# A minibinder against a Methanosphaera DUF3850 protein

The starting design is a 93-residue helical minibinder that rests its second and third helices, and the loop after them, against a DUF3850 domain-containing protein from an unclassified Methanosphaera.

Target: MKKNEEFWNASEGDFIEGELIEITDNIGKYSNRIYKIRTENKIFCIWESVELKELFENVERGDRIYLKYIGTTDCGEYYKKNYELKIL

Starting design: SKEKVVRVMEELEVLAEKLEEDIEKEEDEFDREIALELLNQAKDLIQEHKESGEPDEKKAIKVINLLDQLFEHFDLEEKLKKRFDKIKKIHRQ

Folding the sequences together gives this model.
Amino acid sequence: MKKNEEFWNASEGDFIEGELIEITDNIGKYSNRIYKIRTENKIFCIWESVELKELFENVERGDRIYLKYIGTTDCGEYYKKNYELKIL
Amino acid sequence: SKEKVVRVMEELEVLAEKLEEDIEKEEDEFDREIALELLNQAKDLIQEHKESGEPDEKKAIKVINLLDQLFEHFDLEEKLKKRFDKIKKIHRQ
Repeated sequence: MKKNEEFWNASEGDFIEGELIEITDNIGKYSNRIYKIRTENKIFCIWESVELKELFENVERGDRIYLKYIGTTDCGEYYKKNYELKIL
Repeated sequence: SKEKVVRVMEELEVLAEKLEEDIEKEEDEFDREIALELLNQAKDLIQEHKESGEPDEKKAIKVINLLDQLFEHFDLEEKLKKRFDKIKKIHRQ
């Protein structure tokens, strides 16, 4: 992982604005994707989830986006993370 | 409480050291590298907490969130997952 990269560690209501510069495939036990969003100071790595997959469906590399972490919903055996995404 | 946060962070530090040993057994280089980066991000927060000398619940929550990502995306020893779950339970008390 590059020196200016870190995993996005958001609290409820936190947001980032930046450019989708990379999608990394086939990571981890579920072969998930990681989205890399370049901001002014750093690159945030974000694990793909079902919701993020849907939100990013129409996002292309190079697009500038706004991404907000809304919070979680308790779905019994797991917590679903909810987000808001806008292509800027 | 402040005593709870101190205990939780101490337990998270021990867990992180054991997780590093487990992650180093991962044969896939990219999986190992990414898992180590997650873990190192958590260890950095733990170290910042130790150096500050002040209990910081926000840092504890951030460490827990990073370790949640680690356990969600990588195969790690079940005993470590159980230990993590116990730590989260103490934190929620």

All structures and binding outcomes here come from computation, not measurement.

Binder helix 2 lies across target M1, E6, F7, I27 and W47, with D31, E33 and Q41 hydrogen bonding to the target's backbone. Helix 3 and the following loop run from target N9 past W47 to the loop holding G28 and K29. Each variant carries replacements in the binder and is compared with the parent, the best design so far.

## Along helices 2 and 3

Q: How does E to D at position 33, with L to I at position 66, change affinity?

A: It is predicted to lower it. Binder E33 hydrogen bonds to the backbone of target M1, whereas the shorter aspartate makes no lasting contact. Either side chain at 66 rests against target N9. Lost reach at 33 is a plausible cause, though neither replacement is tested alone.

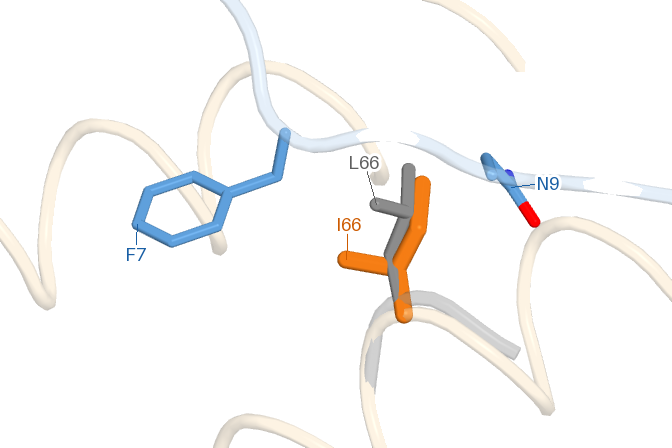
L to I at position 66, with the old side chain gray, the new one orange, and target F7 and N9 blue. These views use one predicted model apiece and draw its polar contacts as dashes; only those that persist from model to model count as bonds in the text.

Q: Say we make Q to R at position 41 and E to D at position 72. Gain, loss, or no real change?

A: A large predicted loss. Binder Q41 lies against target E6 and F7 and hydrogen bonds to the F7 backbone, while E72 only grazes target K29 and Y30. The variant cannot be placed reliably on the target. Arginine may be too long to reproduce the amide's bond, but the change at 72 could contribute.

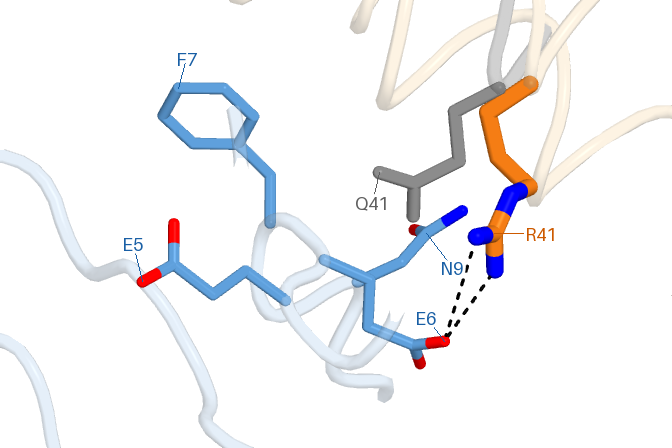
Q to R at position 41, with target E5, E6, F7 and N9.

Q: Might I to Y at position 34, with H to L at position 73, be expected to bind more poorly?

A: Yes, poorer binding is expected. Binder I34 sits against target F7, I27 and W47. Tyrosine gives up W47, reaches target M1 and I34, and hydrogen bonds to target K36. Leucine at 73 keeps the backbone bond to target K29 but cannot make histidine's hydrogen bond to target N32. Binder Q69 also loses its bond to target W47. The added contacts apparently do not make up for the disturbance.

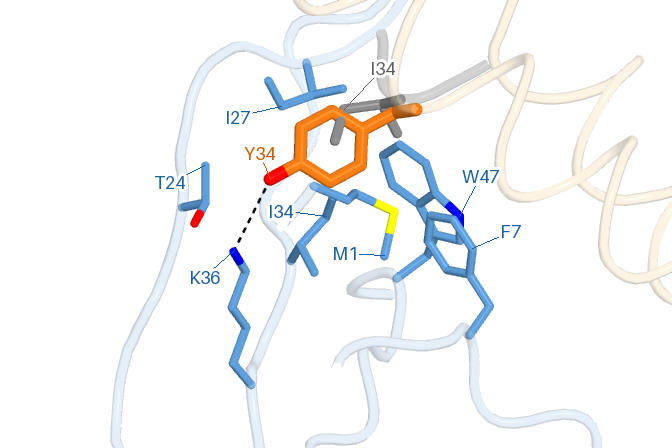
I to Y at position 34, with target M1, F7, I27, I34, K36 and W47.

Q: Assume Q to I at position 41 and D to F at position 75 are introduced. Is binding predicted to drop?

A: Yes, it is predicted to drop sharply. In the parent, Q41 bonds to the backbone of target F7 and D75 leans on target K29; the variant has no dependable bound structure. Isoleucine's side chain cannot hydrogen bond, and phenylalanine removes a negative charge beside a lysine. Either could matter, although both variants lacking Q41 fare badly.

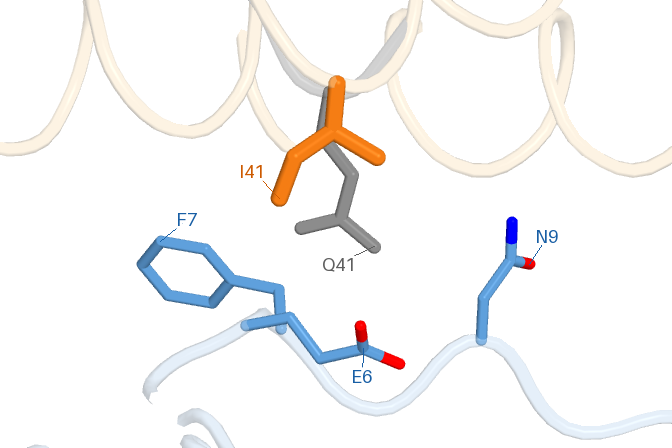
Q to I at position 41, laid onto the parent's pose, with target E6, F7 and N9.

Q: In which direction does K to T at position 62, with E to W at position 72, push binding?

A: Nowhere much; predicted binding stays put. Threonine still touches target N9, but the hydrogen bonds made by binder K62 disappear. Tryptophan settles against target Y30. Around target K29, binder D75 gains a salt bridge while F71 loses a backbone hydrogen bond. Gains and losses may cancel, and the parent stays.

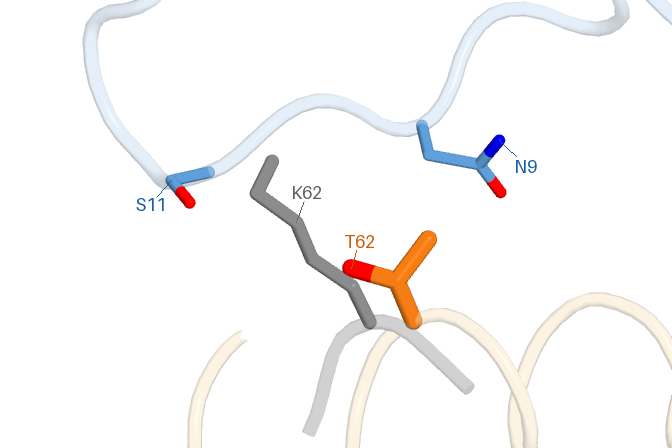
K to T at position 62, with target N9 and S11.

## Around target I27, G28 and W47

Q: Should I prioritize D to Y at position 31, with Q to E at position 69?

A: No, predicted binding falls. Tyrosine trades the hydrogen bond from binder D31 to the target G28 backbone for contact with target I27. Binder F30 also gains I27, but binder I34 and F74 lose it, and F74 leaves G28, suggesting that the new ring displaces its neighbours. Glutamate at 69 stays against target W47 and swaps the hydrogen bond to it for a salt bridge with target K81. This pair alone cannot assign the blame.

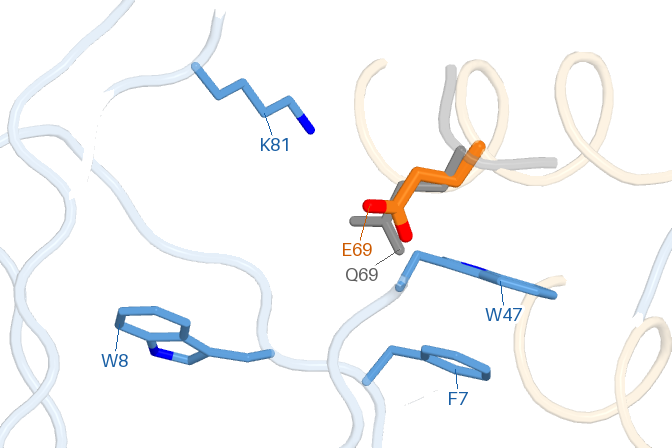
Q to E at position 69, with target F7, W8, W47 and K81.

Q: How does F to I at position 74, with D to H at position 75, change affinity?

A: It is predicted to lower it greatly. Binder F74 spans target I27, G28 and W47, and D75 touches target K29. No trustworthy arrangement emerges for the variant. A smaller, branched side chain may fail to cover what the flat ring covers, though losing the aspartate could also hurt.

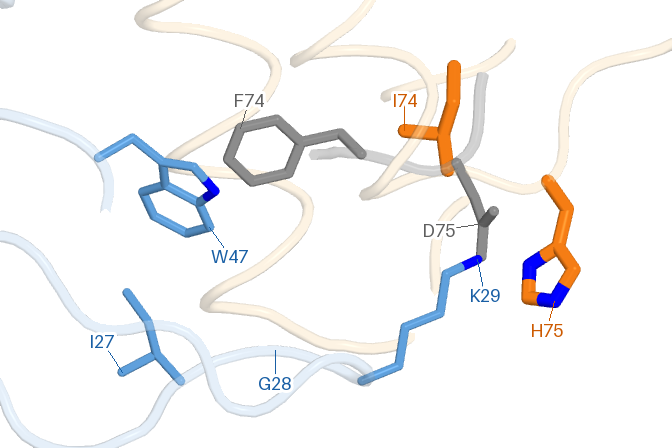
F to I at position 74 and D to H at position 75, with target I27, G28, K29 and W47.

Q: Say we make only F to Y at position 74. Gain, loss, or no real change?

A: No real change is predicted. Tyrosine keeps target G28 and W47 but leaves I27, while binder F30 picks up target T24 and I27. Binder I34 loses target F7, and F71 loses its bond to target K29. Keeping an aromatic ring seems sufficient despite these shifts. The starting design remains the parent.

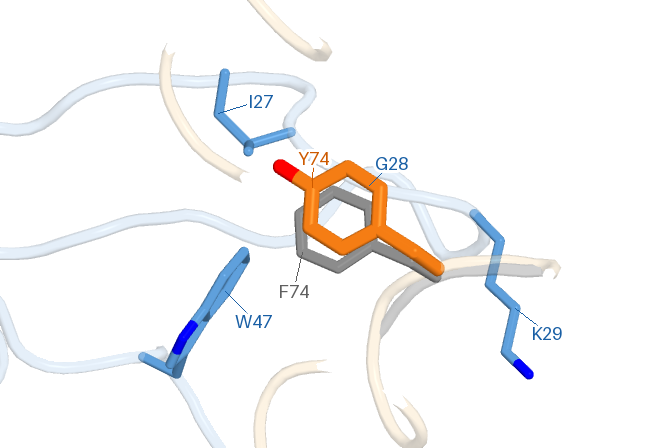
F to Y at position 74, with target I27, G28, K29 and W47.

## The face of helix 2

Q: Might L to S at position 38, with K to E at position 86, be expected to bind more poorly?

A: No, it is expected to bind better, and both replacements pass into the new parent. Binder L38 touches target F7 and W47, whereas serine touches only F7. Position 86, on helix 4, has no stable target contact before or after, and binder Q69 loses its hydrogen bond to target W47. The contacts do not explain the gain, and neither replacement can be credited alone.

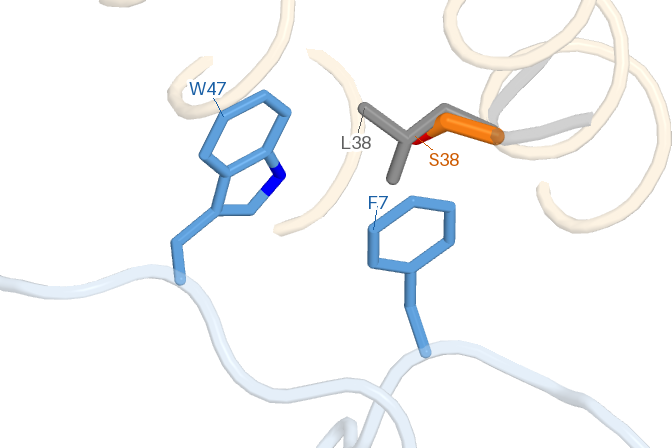
L to S at position 38, with target F7 and W47.

Q: Assume D to Y at position 31 is introduced by itself. Is binding predicted to drop?

A: Yes, a steep drop is predicted. Tyrosine lies against target I27 and G28 but loses aspartate's hydrogen bond to the G28 backbone. Binder F74 again leaves G28, and F71 loses its bond to target K29. Both variants with this tyrosine suggest that the target loop suits a small hydrogen bond acceptor better than a bulky ring.

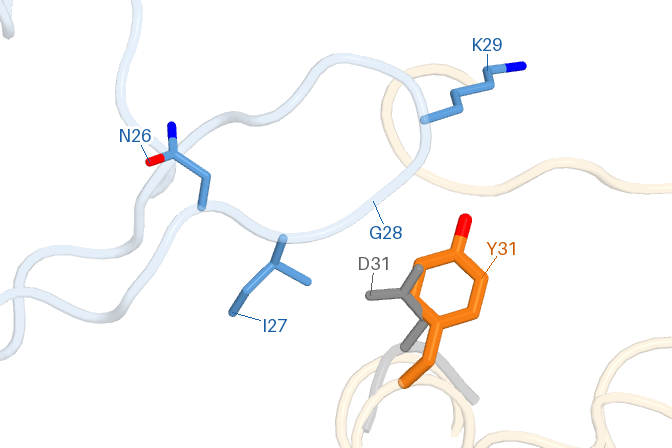
D to Y at position 31, with target N26, I27, G28 and K29.

Q: In which direction does E to F at position 37 push binding?

A: Upward, by prediction, and this variant becomes the parent. Glutamate touches target M1 and forms a salt bridge with target K2. Phenylalanine gives up that bridge and spreads across target M1, E5, E6 and F7. Burying this broader surface probably outweighs both the charge pair and a lost contact between binder L66 and target N9.

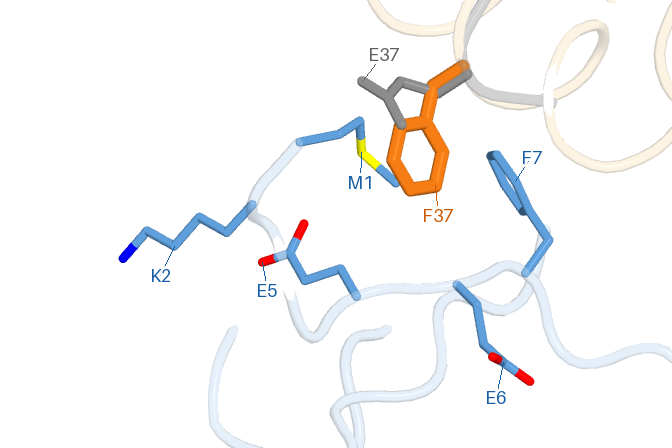
E to F at position 37, with target M1, K2, E5, E6 and F7.

Q: Should I prioritize N to D at position 40, with D to N at position 56?

A: There is no particular reason to, as predicted binding is about the same. Neither position 40 on helix 2 nor position 56 in a loop holds a contact with the target, before or after. The parent is kept.

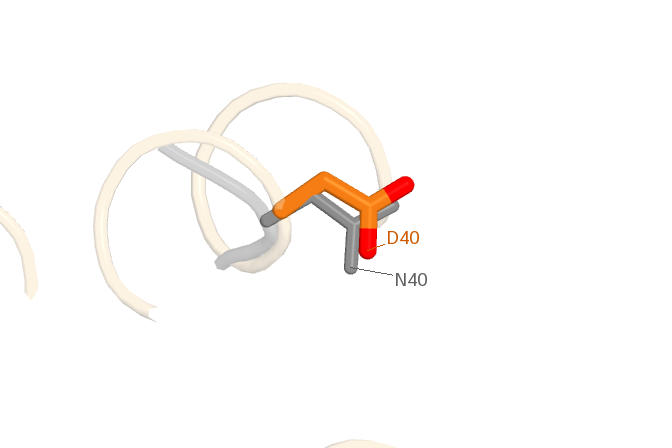
N to D at position 40, with no target residue near enough to draw.

Q: How does S to M at position 38 change affinity?

A: It is predicted to leave it about unchanged. Methionine keeps target F7 and reaches target W47, as the original leucine does. Restoring that hydrophobic contact brings no evident benefit, so serine stays.

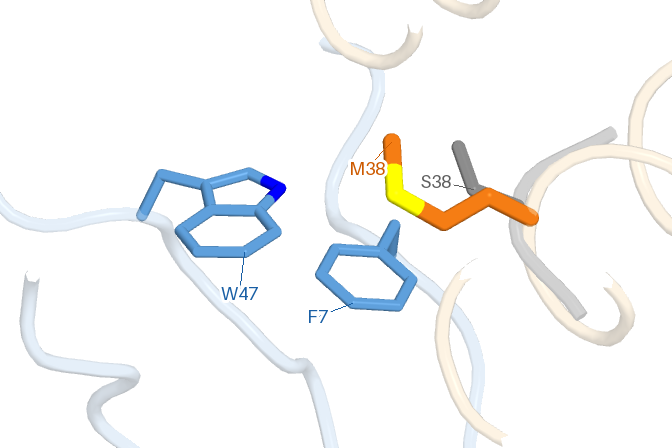
S to M at position 38, with target F7 and W47.

Q: Say we make F to Y at position 37. Gain, loss, or no real change?

A: A predicted loss. Tyrosine keeps target M1 and E5 and adds hydrogen bonds to the backbone of target K2 and E5, but no longer lies against E6 and F7. Satisfying the hydroxyl may pull the ring from its better seat, and bonds that merely replace those to water often gain little.

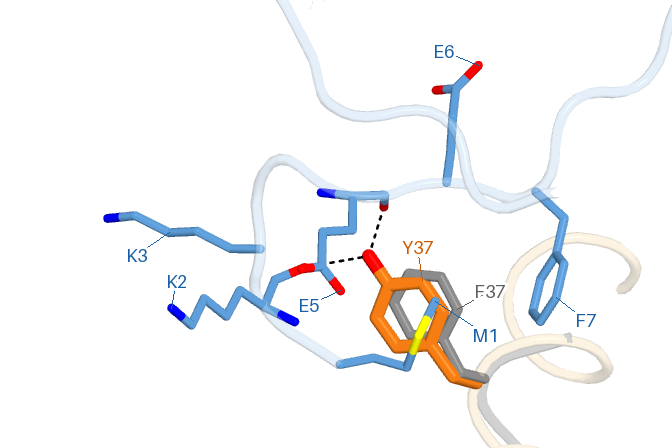
F to Y at position 37, with target M1, K2, E5, E6 and F7.

## Beside target W47 and out on helix 1

Q: Might Q to E at position 69, on its own, be expected to bind more poorly?

A: No, similar binding is expected. Both side chains rest on target W47, and glutamate adds a salt bridge to target K81, which may only repay the cost of taking water from the charges. This points to tyrosine 31 as the likelier problem in the earlier pairing, although the parent differs.

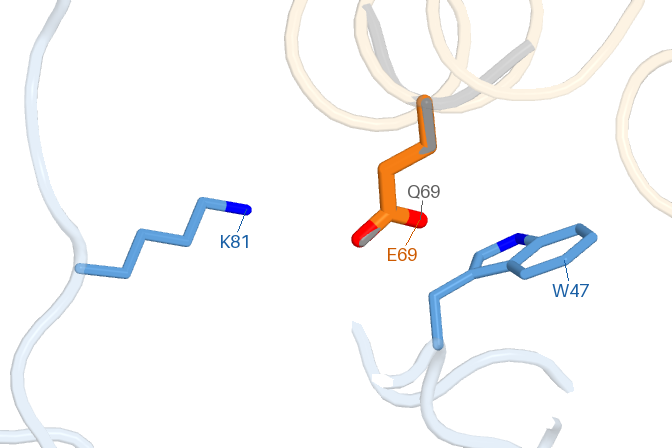
Q to E at position 69, with target W47 and K81.

Q: Assume A to V at position 16 and S to M at position 38 are introduced. Is binding predicted to drop?

A: No, it is predicted to stay level. Position 16, on helix 1, does not engage the target with either side chain. Methionine again adds target W47 to F7, while binder F74 loses target I27. Extra bulk at 38 again shows no advantage.

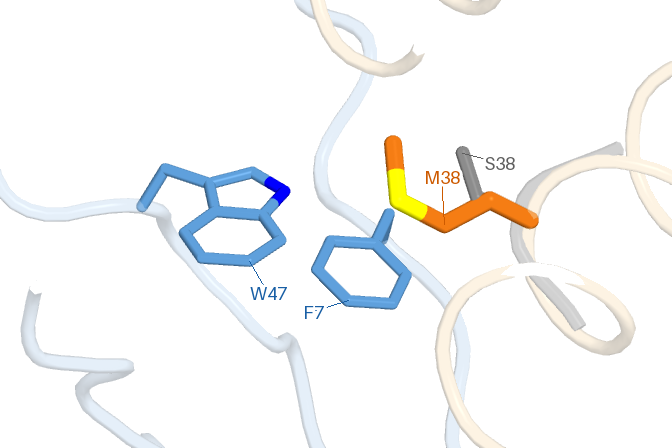
S to M at position 38, with target F7 and W47.

Q: In which direction does K to E at position 25 push binding?

A: In neither; computed binding holds steady. Neither side chain makes a lasting target contact from this helix 1 position, which probably explains why reversing the charge matters so little.

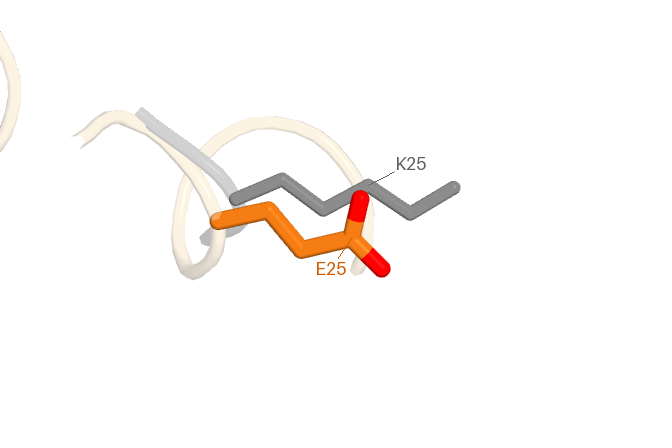
K to E at position 25, with no target residue near enough to draw.

## The whole interface

The best design carries L to S at position 38, K to E at position 86 and E to F at position 37. It is predicted to bind far better than the starting design, and its interface is modelled with confidence.

Final design: SKEKVVRVMEELEVLAEKLEEDIEKEEDEFDREIALFSLNQAKDLIQEHKESGEPDEKKAIKVINLLDQLFEHFDLEEKLKKRFDEIKKIHRQ

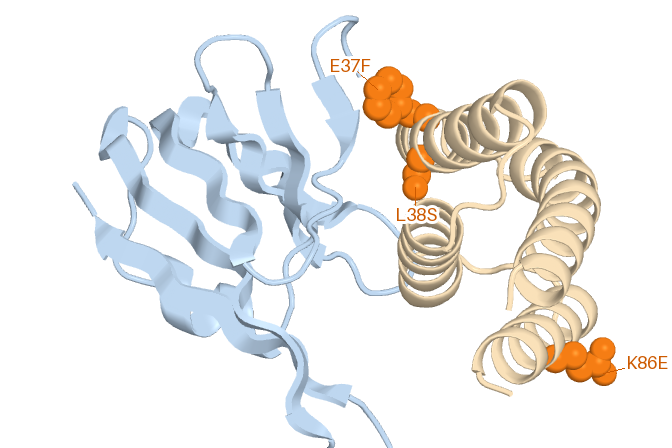
The final complex, with the target pale blue, the binder pale orange, and side chains that differ from the start as orange spheres.

The predictions favor hydrophobic cover over target M1, F7, I27 and W47. The clearest gain is phenylalanine at binder position 37, which outperforms both glutamate and tyrosine. Position 74 accepts phenylalanine or tyrosine. Isoleucine at 34 and histidine at 73, whose backbone bonds to target K29, are worth keeping, though they are only tested together.

Around that patch, the predictions favor polar side chains that meet the target's backbone: binder D31 at target G28, and binder Q41 at target F7. They argue against tyrosine at 31 and, on the less certain evidence of paired replacements, against losing Q41, the ring at 74 or D75, or shortening E33.

Serine at 38, which arrives together with glutamate at 86, does as well as methionine, and position 69 takes glutamine or glutamate. An added salt bridge or hydrogen bond is not in itself a predicted gain; the modelled target favors well-seated rings, with the backbone bonds from positions 31 and 41 left intact.